# Mutational analysis of a minibinder against enolase-phosphatase E1

The target is enolase-phosphatase E1 from Sordariomycetes.

Target sequence: MSTAVVSPIKVVLLDIEGTVCPISFVKDVLFPYALNALTKDLDSLWDTEAFQPYKIAFPPEYQQSKEAFSAHAADLIARDVKISYLKSLQGHLWKEGYQKGEFAAPLFPDVADAIARWKASGLRVMIYSSGSVPAQKLFFGHTNATPADLTDNISDWFDTVNAGLKNEQSSYEKIAAKYSSEAAPAEWLFLSDNLKEVEAARAAGMQSLPVIRPGNLPLPVENALSAEAIIDFSSINPTEA

Starting binder sequence: QELLEELGEFFSEEAREFLELLLNFQGAGMSDEDYAFFYWFFFYDADDEEEQKELLEIYKEFKKKQ

The predicted pose of the binder on its target:
């Protein structure tokens, strides 16, 4: 009936996976992209200098021909085998795919409009994700929105290296401290699909709400925070002037 | 680097594979962005929070010695 209850804020801090985009992005977009590159498009990669370190990282028996390499890579991907030489190749291909604009980051329909609305209201929008800052910038530079590049709308970027682990209170304290001359912790709103992260942000003095998105696992009903969850960002209204 | 190799004996199998990956790719012309994407996927695919902490520690130490 009413919008979500928030006190005055100056900064919206966003998680990515399960919050602004489907948690299935890796499985539904990134894995098929890498599979296609390693099967249908392998001819264009096979002799390139950039590909050679990844080719020689495979066991020798699969390096003998494109057909053997492709079949092994496809089998590993289909069975979701966790093996380092495939993971490094997939990561490389995904980075190149972002850089070439070959896939779009699949934002939920409300996300781009919400970011624009918050910015127009004078708020800063920032990202905090386990995805490294370079990955975050490529994600937001290649979205399904119009325009696709939303990076100019993002004021700062945080990851596990520059801020810390997302379930730790101290990480959120470090983020808030960077802007202590501009915003108190209570003027930050952290949005995440993960209750441990919401709890960590609240422990640091930030406001924080859980987010429920299509494809996410249900929030545990026994945790009181689950009842505070929002289902999209259209219900988030900065304080009235 | 030698310390990272010694500590690898105490990490999970996936964390040790990540350490070995980083060491094997040194000098192969990999960019900082390549390493960031390797770290991201290993972190994403980790089995639990302890493994995630191990991956982060390895990645931070690797970056210091670059």

All structures and effects on binding are computed predictions, not measurements.

## 1. W40Y

Binder W40, in helix 3, lies against target W94 and G131. With the mutation W40Y, computed binding goes up, and this design becomes the reference. Y40 keeps both partners and adds target A135. Elsewhere, binder F37 gains contact with target W94, while binder D45 stops packing against target K82. The smaller ring may let neighbouring aromatic residues settle more closely around W94.

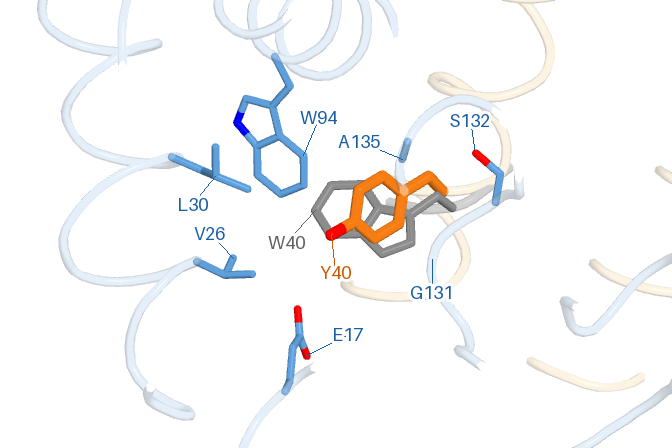
W40Y near target W94, G131 and A135, with the old side chain in gray, the new one in orange and target residues in blue. Throughout, dashed lines are the polar contacts of just the one model drawn; the discussion ignores those that don't recur across predictions.

## 2. L21Q

L21Q puts a polar amide in place of a helix 2 leucine that rests on target S88. Computed binding goes down sharply, and no reliable bound structure emerges. Lost nonpolar packing may matter in this particular sequence, although the contact with S88 hardly explains so large an effect.

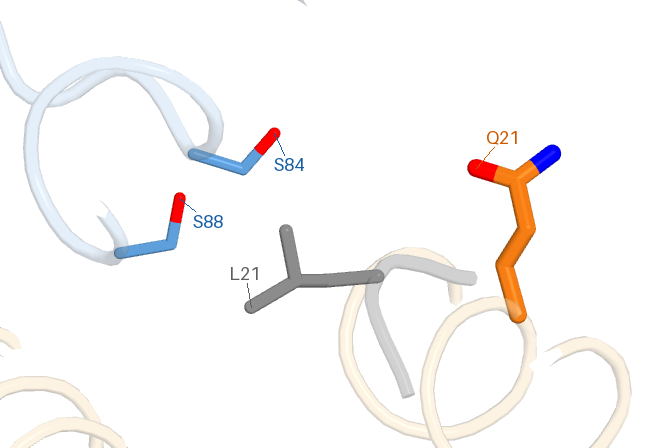
L21Q, overlaid on the reference pose, beside target S84 and S88.

## 3. F25V and F37L

Two binder phenylalanines become smaller and aliphatic: F25, which touches target Y54 and S88, and F37, which sits among target W94, K95, Y98, P134, A135 and L138. The pair is predicted to be very harmful, leaving the binder's placement uncertain. The smaller side chains probably underfill the space the rings occupy, but their separate effects are unknown.

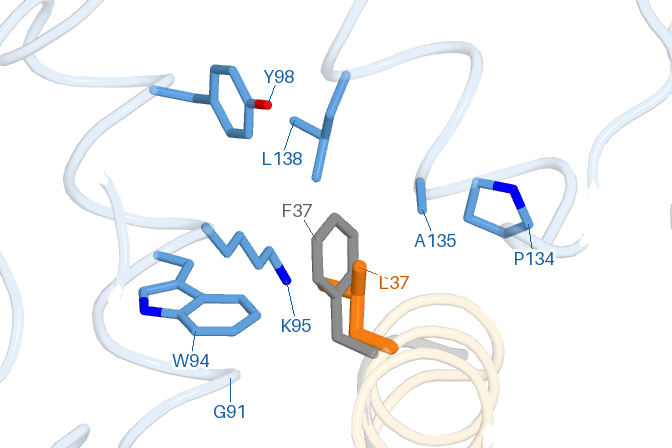
F37L among target W94, K95, Y98, P134, A135 and L138.

## 4. D34Q, F42Y and K60N

In the reference, binder D34 forms a salt bridge with target K95, F42 lies against target S84 and K87, and K60 grazes target V161. Replacing all three sends computed binding far down, with no dependable model of the complex. Removing the charge at position 34 or adding a hydroxyl to the packed ring at 42 could each contribute.

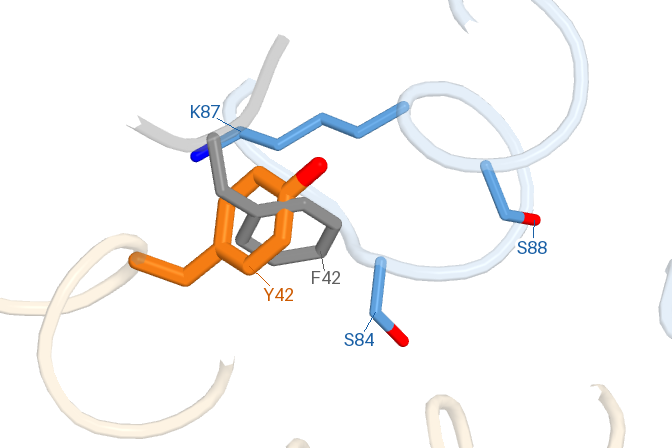
F42Y, overlaid on the reference pose, with target S84, K87 and S88.

## 5. E17K, M30L and A36D

This trial reverses the charge of binder E17, next to target S84, and substitutes leucine for loop residue M30, which covers target P53 and Y54. It also makes binder A36, against target P134, acidic. The combination is predicted to be severely harmful and yields no clear binding mode. A carboxylate beside the nonpolar proline ring is one plausible cause, though it is not tested alone.

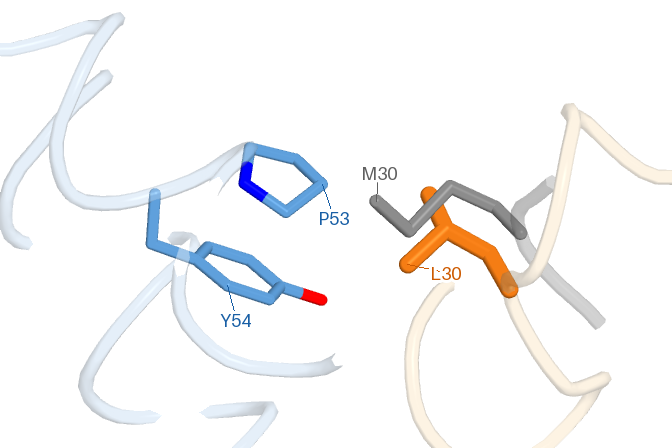
M30L, placed on the reference pose, near target P53 and Y54.

## 6. Y59W

Binder Y59, in helix 4, leans on target V161. When Y59W enlarges this ring, computed binding goes down steeply and the binder can no longer be placed reliably. The indole may be too bulky for the space between helix 4 and the target.

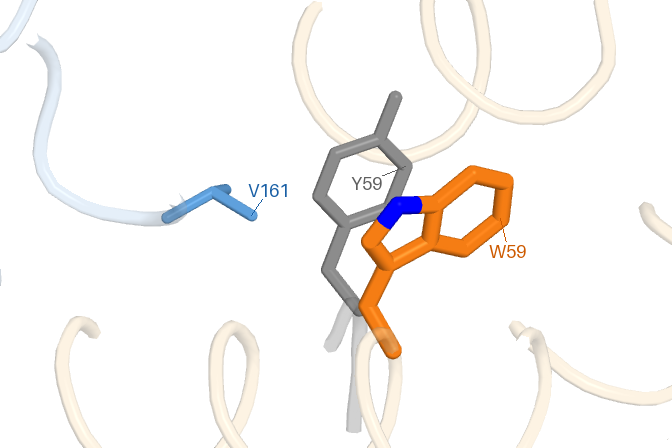
Y59W, overlaid on the reference pose, next to target V161.

## 7. E17M, F38R and K60Q

The mutations affect binder E17, which contacts target S84; F38, which rests on target Y54 and S88; and K60, at the edge of target V161. Together they are predicted to be strongly harmful, and the bound geometry is unresolved. Arginine at position 38 may bury a charge where a nonpolar group fits better, but the other mutations cannot be excluded.

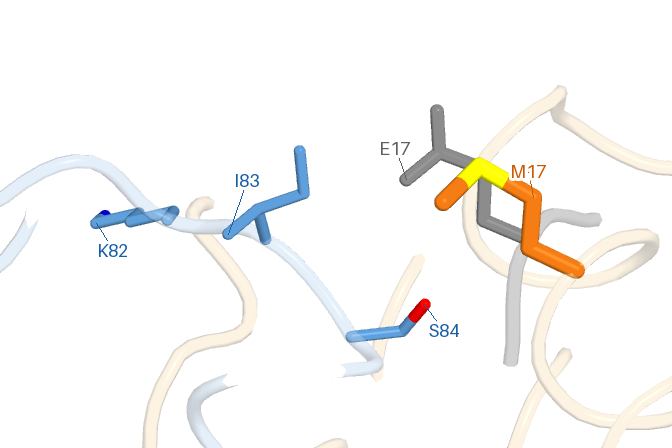
E17M with target K82, I83 and S84.

## 8. E14L and E17L

Leucines replace two helix 2 glutamates: E14, which pairs with target K87, and E17, which touches target S84. Computed binding goes down by a wide margin, without a trustworthy structure to inspect. This stretch of the target is polar and carries K82 and K87, so it may be a poor match for the added hydrocarbon and reduced negative charge.

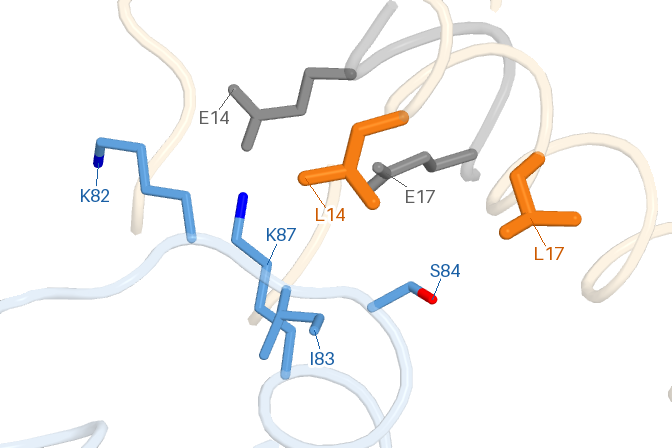
E14L and E17L, placed on the reference pose, near target K82, I83, S84 and K87.

## 9. F37R, Y39K and F43W

All three mutations fall in helix 3. Binder F37 occupies the site around target W94, Y98 and L138, Y39 hydrogen-bonds to target T160, and F43 meets target S130, T160 and L165. The set is predicted to be highly harmful, and no convincing complex results. Placing charges at aromatic positions while enlarging a packed ring probably disturbs the centre of the interface.

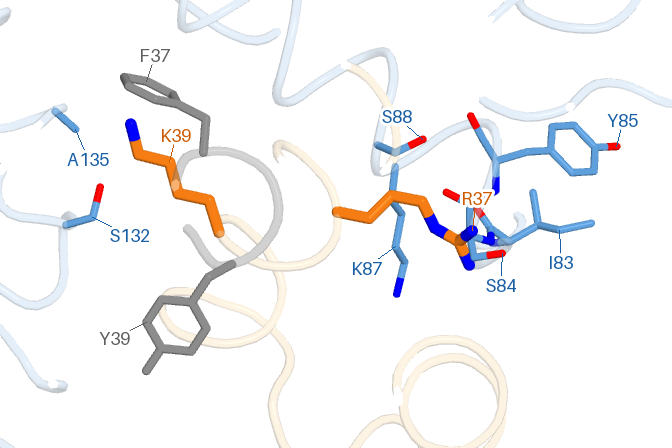
F37R and Y39K, overlaid on the reference pose, with target residues including S84, K87, S132 and A135.

## 10. F43Y and Y44D

F43Y adds a hydroxyl to the binder ring that contacts target S130, T160 and L165, and Y44D removes the ring lying on target V26 and F31. Computed binding goes down greatly, leaving the new contacts undetermined. A short, charged aspartate seems ill suited to the hydrophobic V26 and F31 surface, although crowding at position 43 could also contribute.

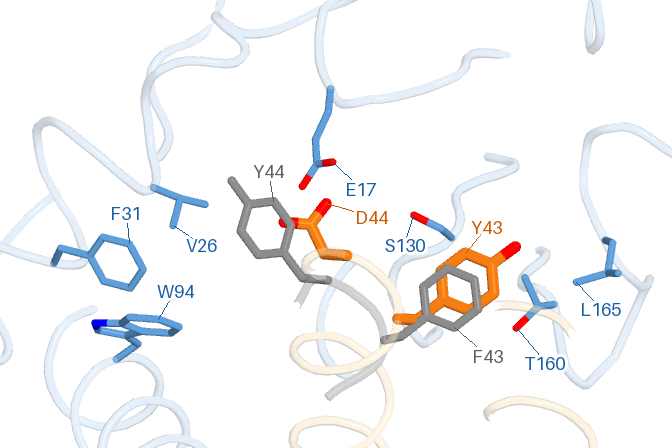
F43Y and Y44D with target V26, F31, S130, T160 and L165.

## 11. E14S, K53E and L56D

Binder E14 forms a salt bridge with target K87. In helix 4, K53 lies along target L165, and L56 covers target T160, V161 and L165. Changing the first to serine and the others to acids is predicted to be very harmful, and the binder has no well-defined position. Aspartate may spoil the nonpolar packing, and E53 may be repelled by nearby target E168.

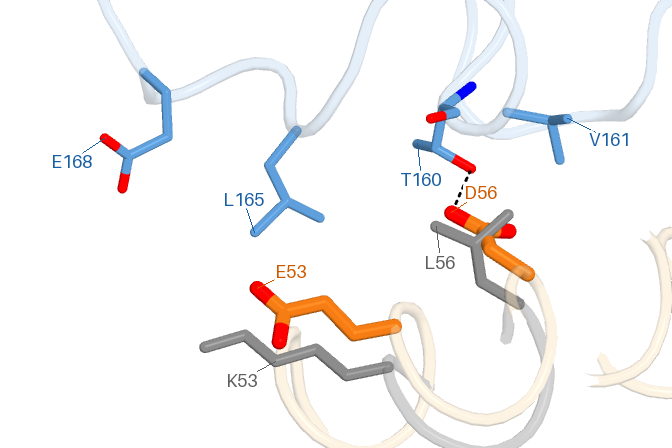
L56D and K53E near target T160, V161, L165 and E168.

## 12. L21Y, E33T and L56H

Each mutation lies in a different helix: binder L21 touches target S88, E33 touches target P134, and L56 sits on target T160, V161 and L165. With all three replaced, computed binding goes far down and no reliable arrangement is found. Polar histidine may suit the V161 and L165 patch less well than leucine, but the trial does not isolate it.

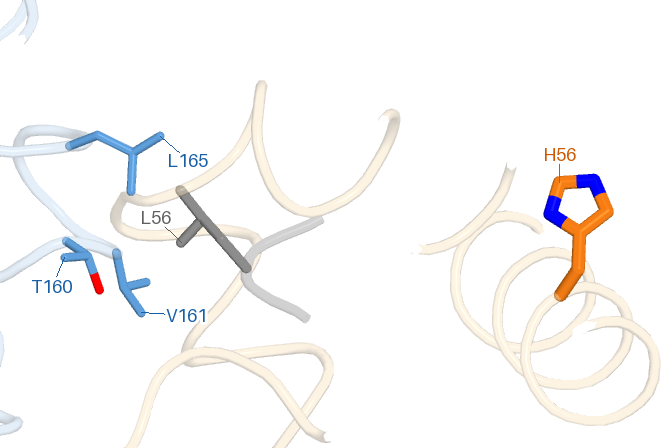
L56H, placed on the reference pose, against target T160, V161 and L165.

## 13. Y35L

Binder Y35, in helix 3, has no persistent contact with the target. Its replacement by leucine is predicted to be severely harmful, and the structure of the complex becomes uncertain. Interface contacts do not explain this result; the tyrosine may instead support the binder's own fold.

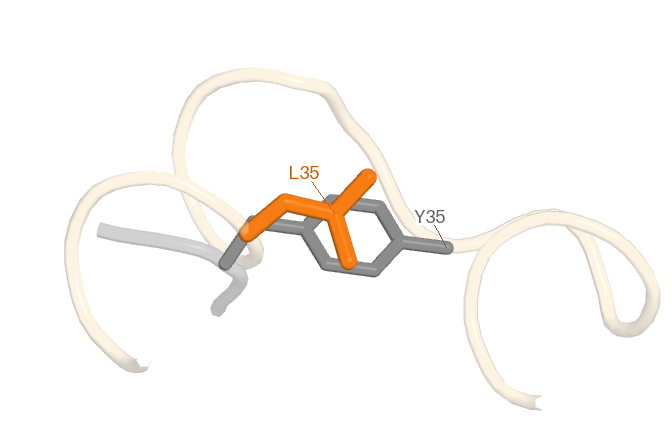
Y35L, with no target residue close enough to be drawn.

## 14. F38M and K53R

F38M exchanges the ring lying on target Y54 and S88 for a flexible nonpolar chain, and K53R lengthens the basic residue beside target L165. Computed binding goes up substantially, and both mutations enter the reference.

Both new residues keep these contacts, and R53 adds a salt bridge to target E168. Binder A28 also gains contact with target P53, and binder E49 pairs with target K196, while the bridge from binder E14 to target K87 is lost. Better charge pairing along helix 4, an easier fit of methionine, or both could account for the gain.

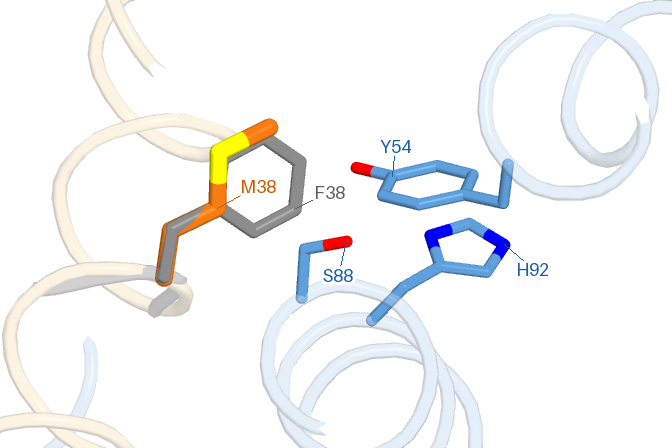
F38M with target Y54, S88 and H92.

## 15. E33R, F41W and F43M

Binder E33 now touches target K95 and P134 and hydrogen-bonds to target Q99. Binder F41 is surrounded by target F31, K87, Q90, G91 and W94, and F43 meets target S130, T160 and L165. The triple mutation is predicted to be strongly harmful and gives no credible bound model. Repulsion near K95, crowding at position 41 and loss of the ring at 43 are all possible causes.

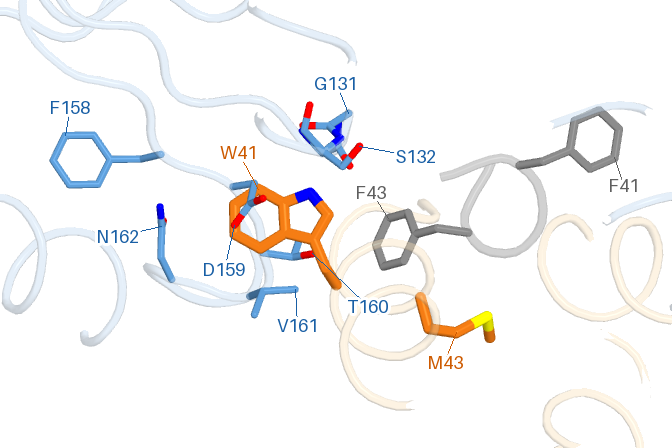
F41W and F43M, overlaid on the reference pose, with target residues including S130, G131, T160 and V161.

## 16. N24F

N24F introduces an aromatic ring at a helix 2 position that makes no lasting target contact. The mutation is predicted to be harmless, with computed binding essentially unchanged, and the reference keeps N24. F24 reaches target I56 and A57, but binder F25 loses its contact with A57, and the bridge from binder E49 to target K196 disappears. These gains and losses may cancel.

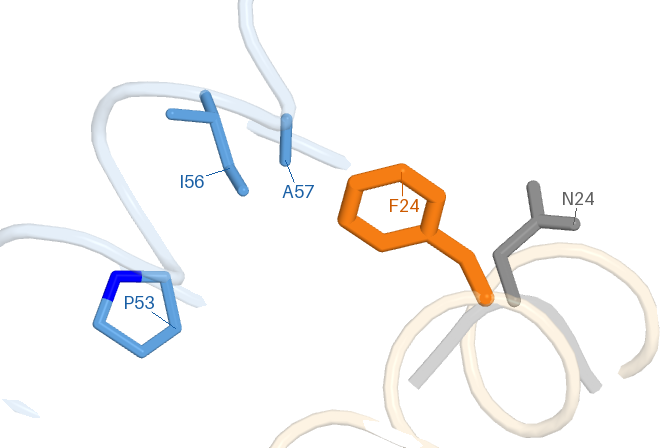
N24F near target P53, I56 and A57.

## 17. L21Q, N24F and M30V

L21Q and N24F return, together with M30V. In the reference, binder L21 contacts target S84 and S88, N24 has no steady partner, and M30 covers target P53 and Y54. Computed binding goes up, and the design carrying all three becomes the reference.

Q21 lies against target S84 and Y85 and hydrogen-bonds to S88, F24 reaches target I56 and A57, and V30 retains only target P53. Binder D34 gains hydrogen bonds to target Y54 and H92 and packs against target K95, whereas binder E49 loses its bridge to target K196. The shorter valine may give D34 room to approach Y54.

No single mutation can be credited. N24F alone is neutral, and L21Q is predicted to be very harmful in trial 2, on a design that also lacks F38M and K53R. Glutamine's fit to this hydroxyl-rich surface therefore appears to depend on the surrounding binder residues.

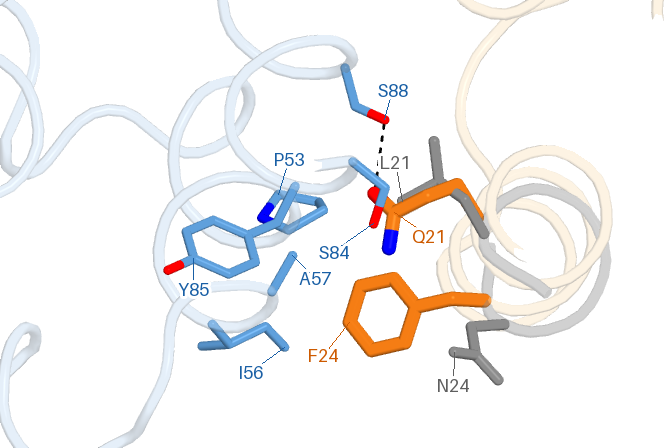
L21Q and N24F with target P53, I56, A57, S84, Y85 and S88.

## 18. F42L

The ring of binder F42, in helix 3, rests against target S84 and K87. With leucine in its place, computed binding goes down sharply and no dependable complex is obtained. A flat phenyl ring may cover the hydrocarbon part of K87 better than a branched chain does. Tyrosine here is also part of an unfavourable set in trial 4, consistent with a narrow tolerance.

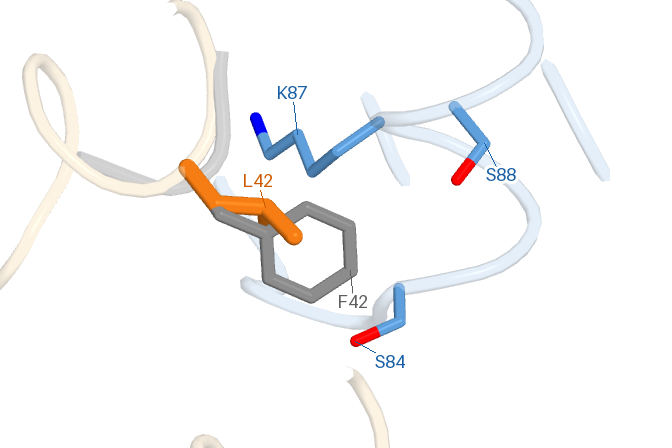
F42L beside target S84, K87 and S88.

## The final design

The best design is that of trial 17, carrying L21Q, N24F, M30V, F38M, W40Y and K53R. Its computed binding is far above that of the starting design, and its interface is predicted with confidence.

Final binder sequence: QELLEELGEFFSEEAREFLEQLLFFQGAGVSDEDYAFMYYFFFYDADDEEEQRELLEIYKEFKKKQ

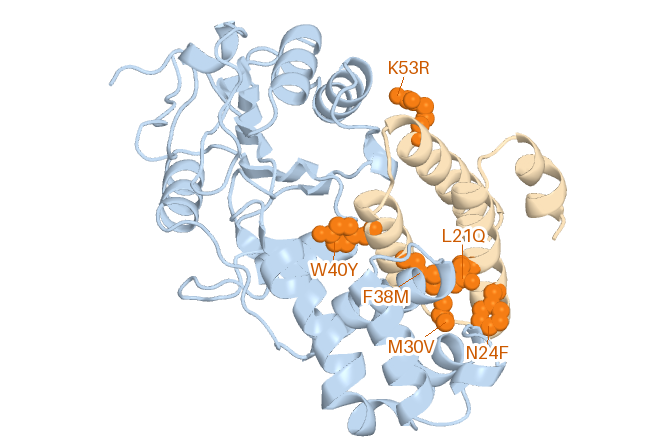
The final complex, with the target in pale blue, the binder in pale orange and side chains that differ from the start as orange spheres.

## What the predictions favor

The predictions favor a largely aromatic helix 3 with closely matched side-chain sizes. Binder F37, Y40 and F41 gather around target W94, F42 covers target S84 and K87, F43 meets target T160 and L165, and Y44 lies on target V26 and F31. Single mutations favor tyrosine over tryptophan at position 40 and phenylalanine over leucine at 42. Position 38 accommodates nonpolar methionine or phenylalanine.

Hydrophobic contacts flank this core. Binder F24, F25, A28 and V30 cover the target surface from P53 to A57, while binder L56 and Y59 sit against target V161. Polar residues are favored where they find partners: binder D34 with target Y54, H92 and K95; binder Y39 with target T160; binder D45 and D47 with target K87 and K82; and binder R53 with target E168. Binder Q21 pairs with target S88, but is supported only in combination with other mutations.

The predictions argue against tryptophan at position 59 and against leucine at 35, even though Y35 has no steady target contact. Less directly, because the evidence comes from combined mutations, they discourage charges at the packed positions 36, 37, 38, 44 and 56, shrinking F25 and F37 together, and making both binder E14 and E17 hydrophobic.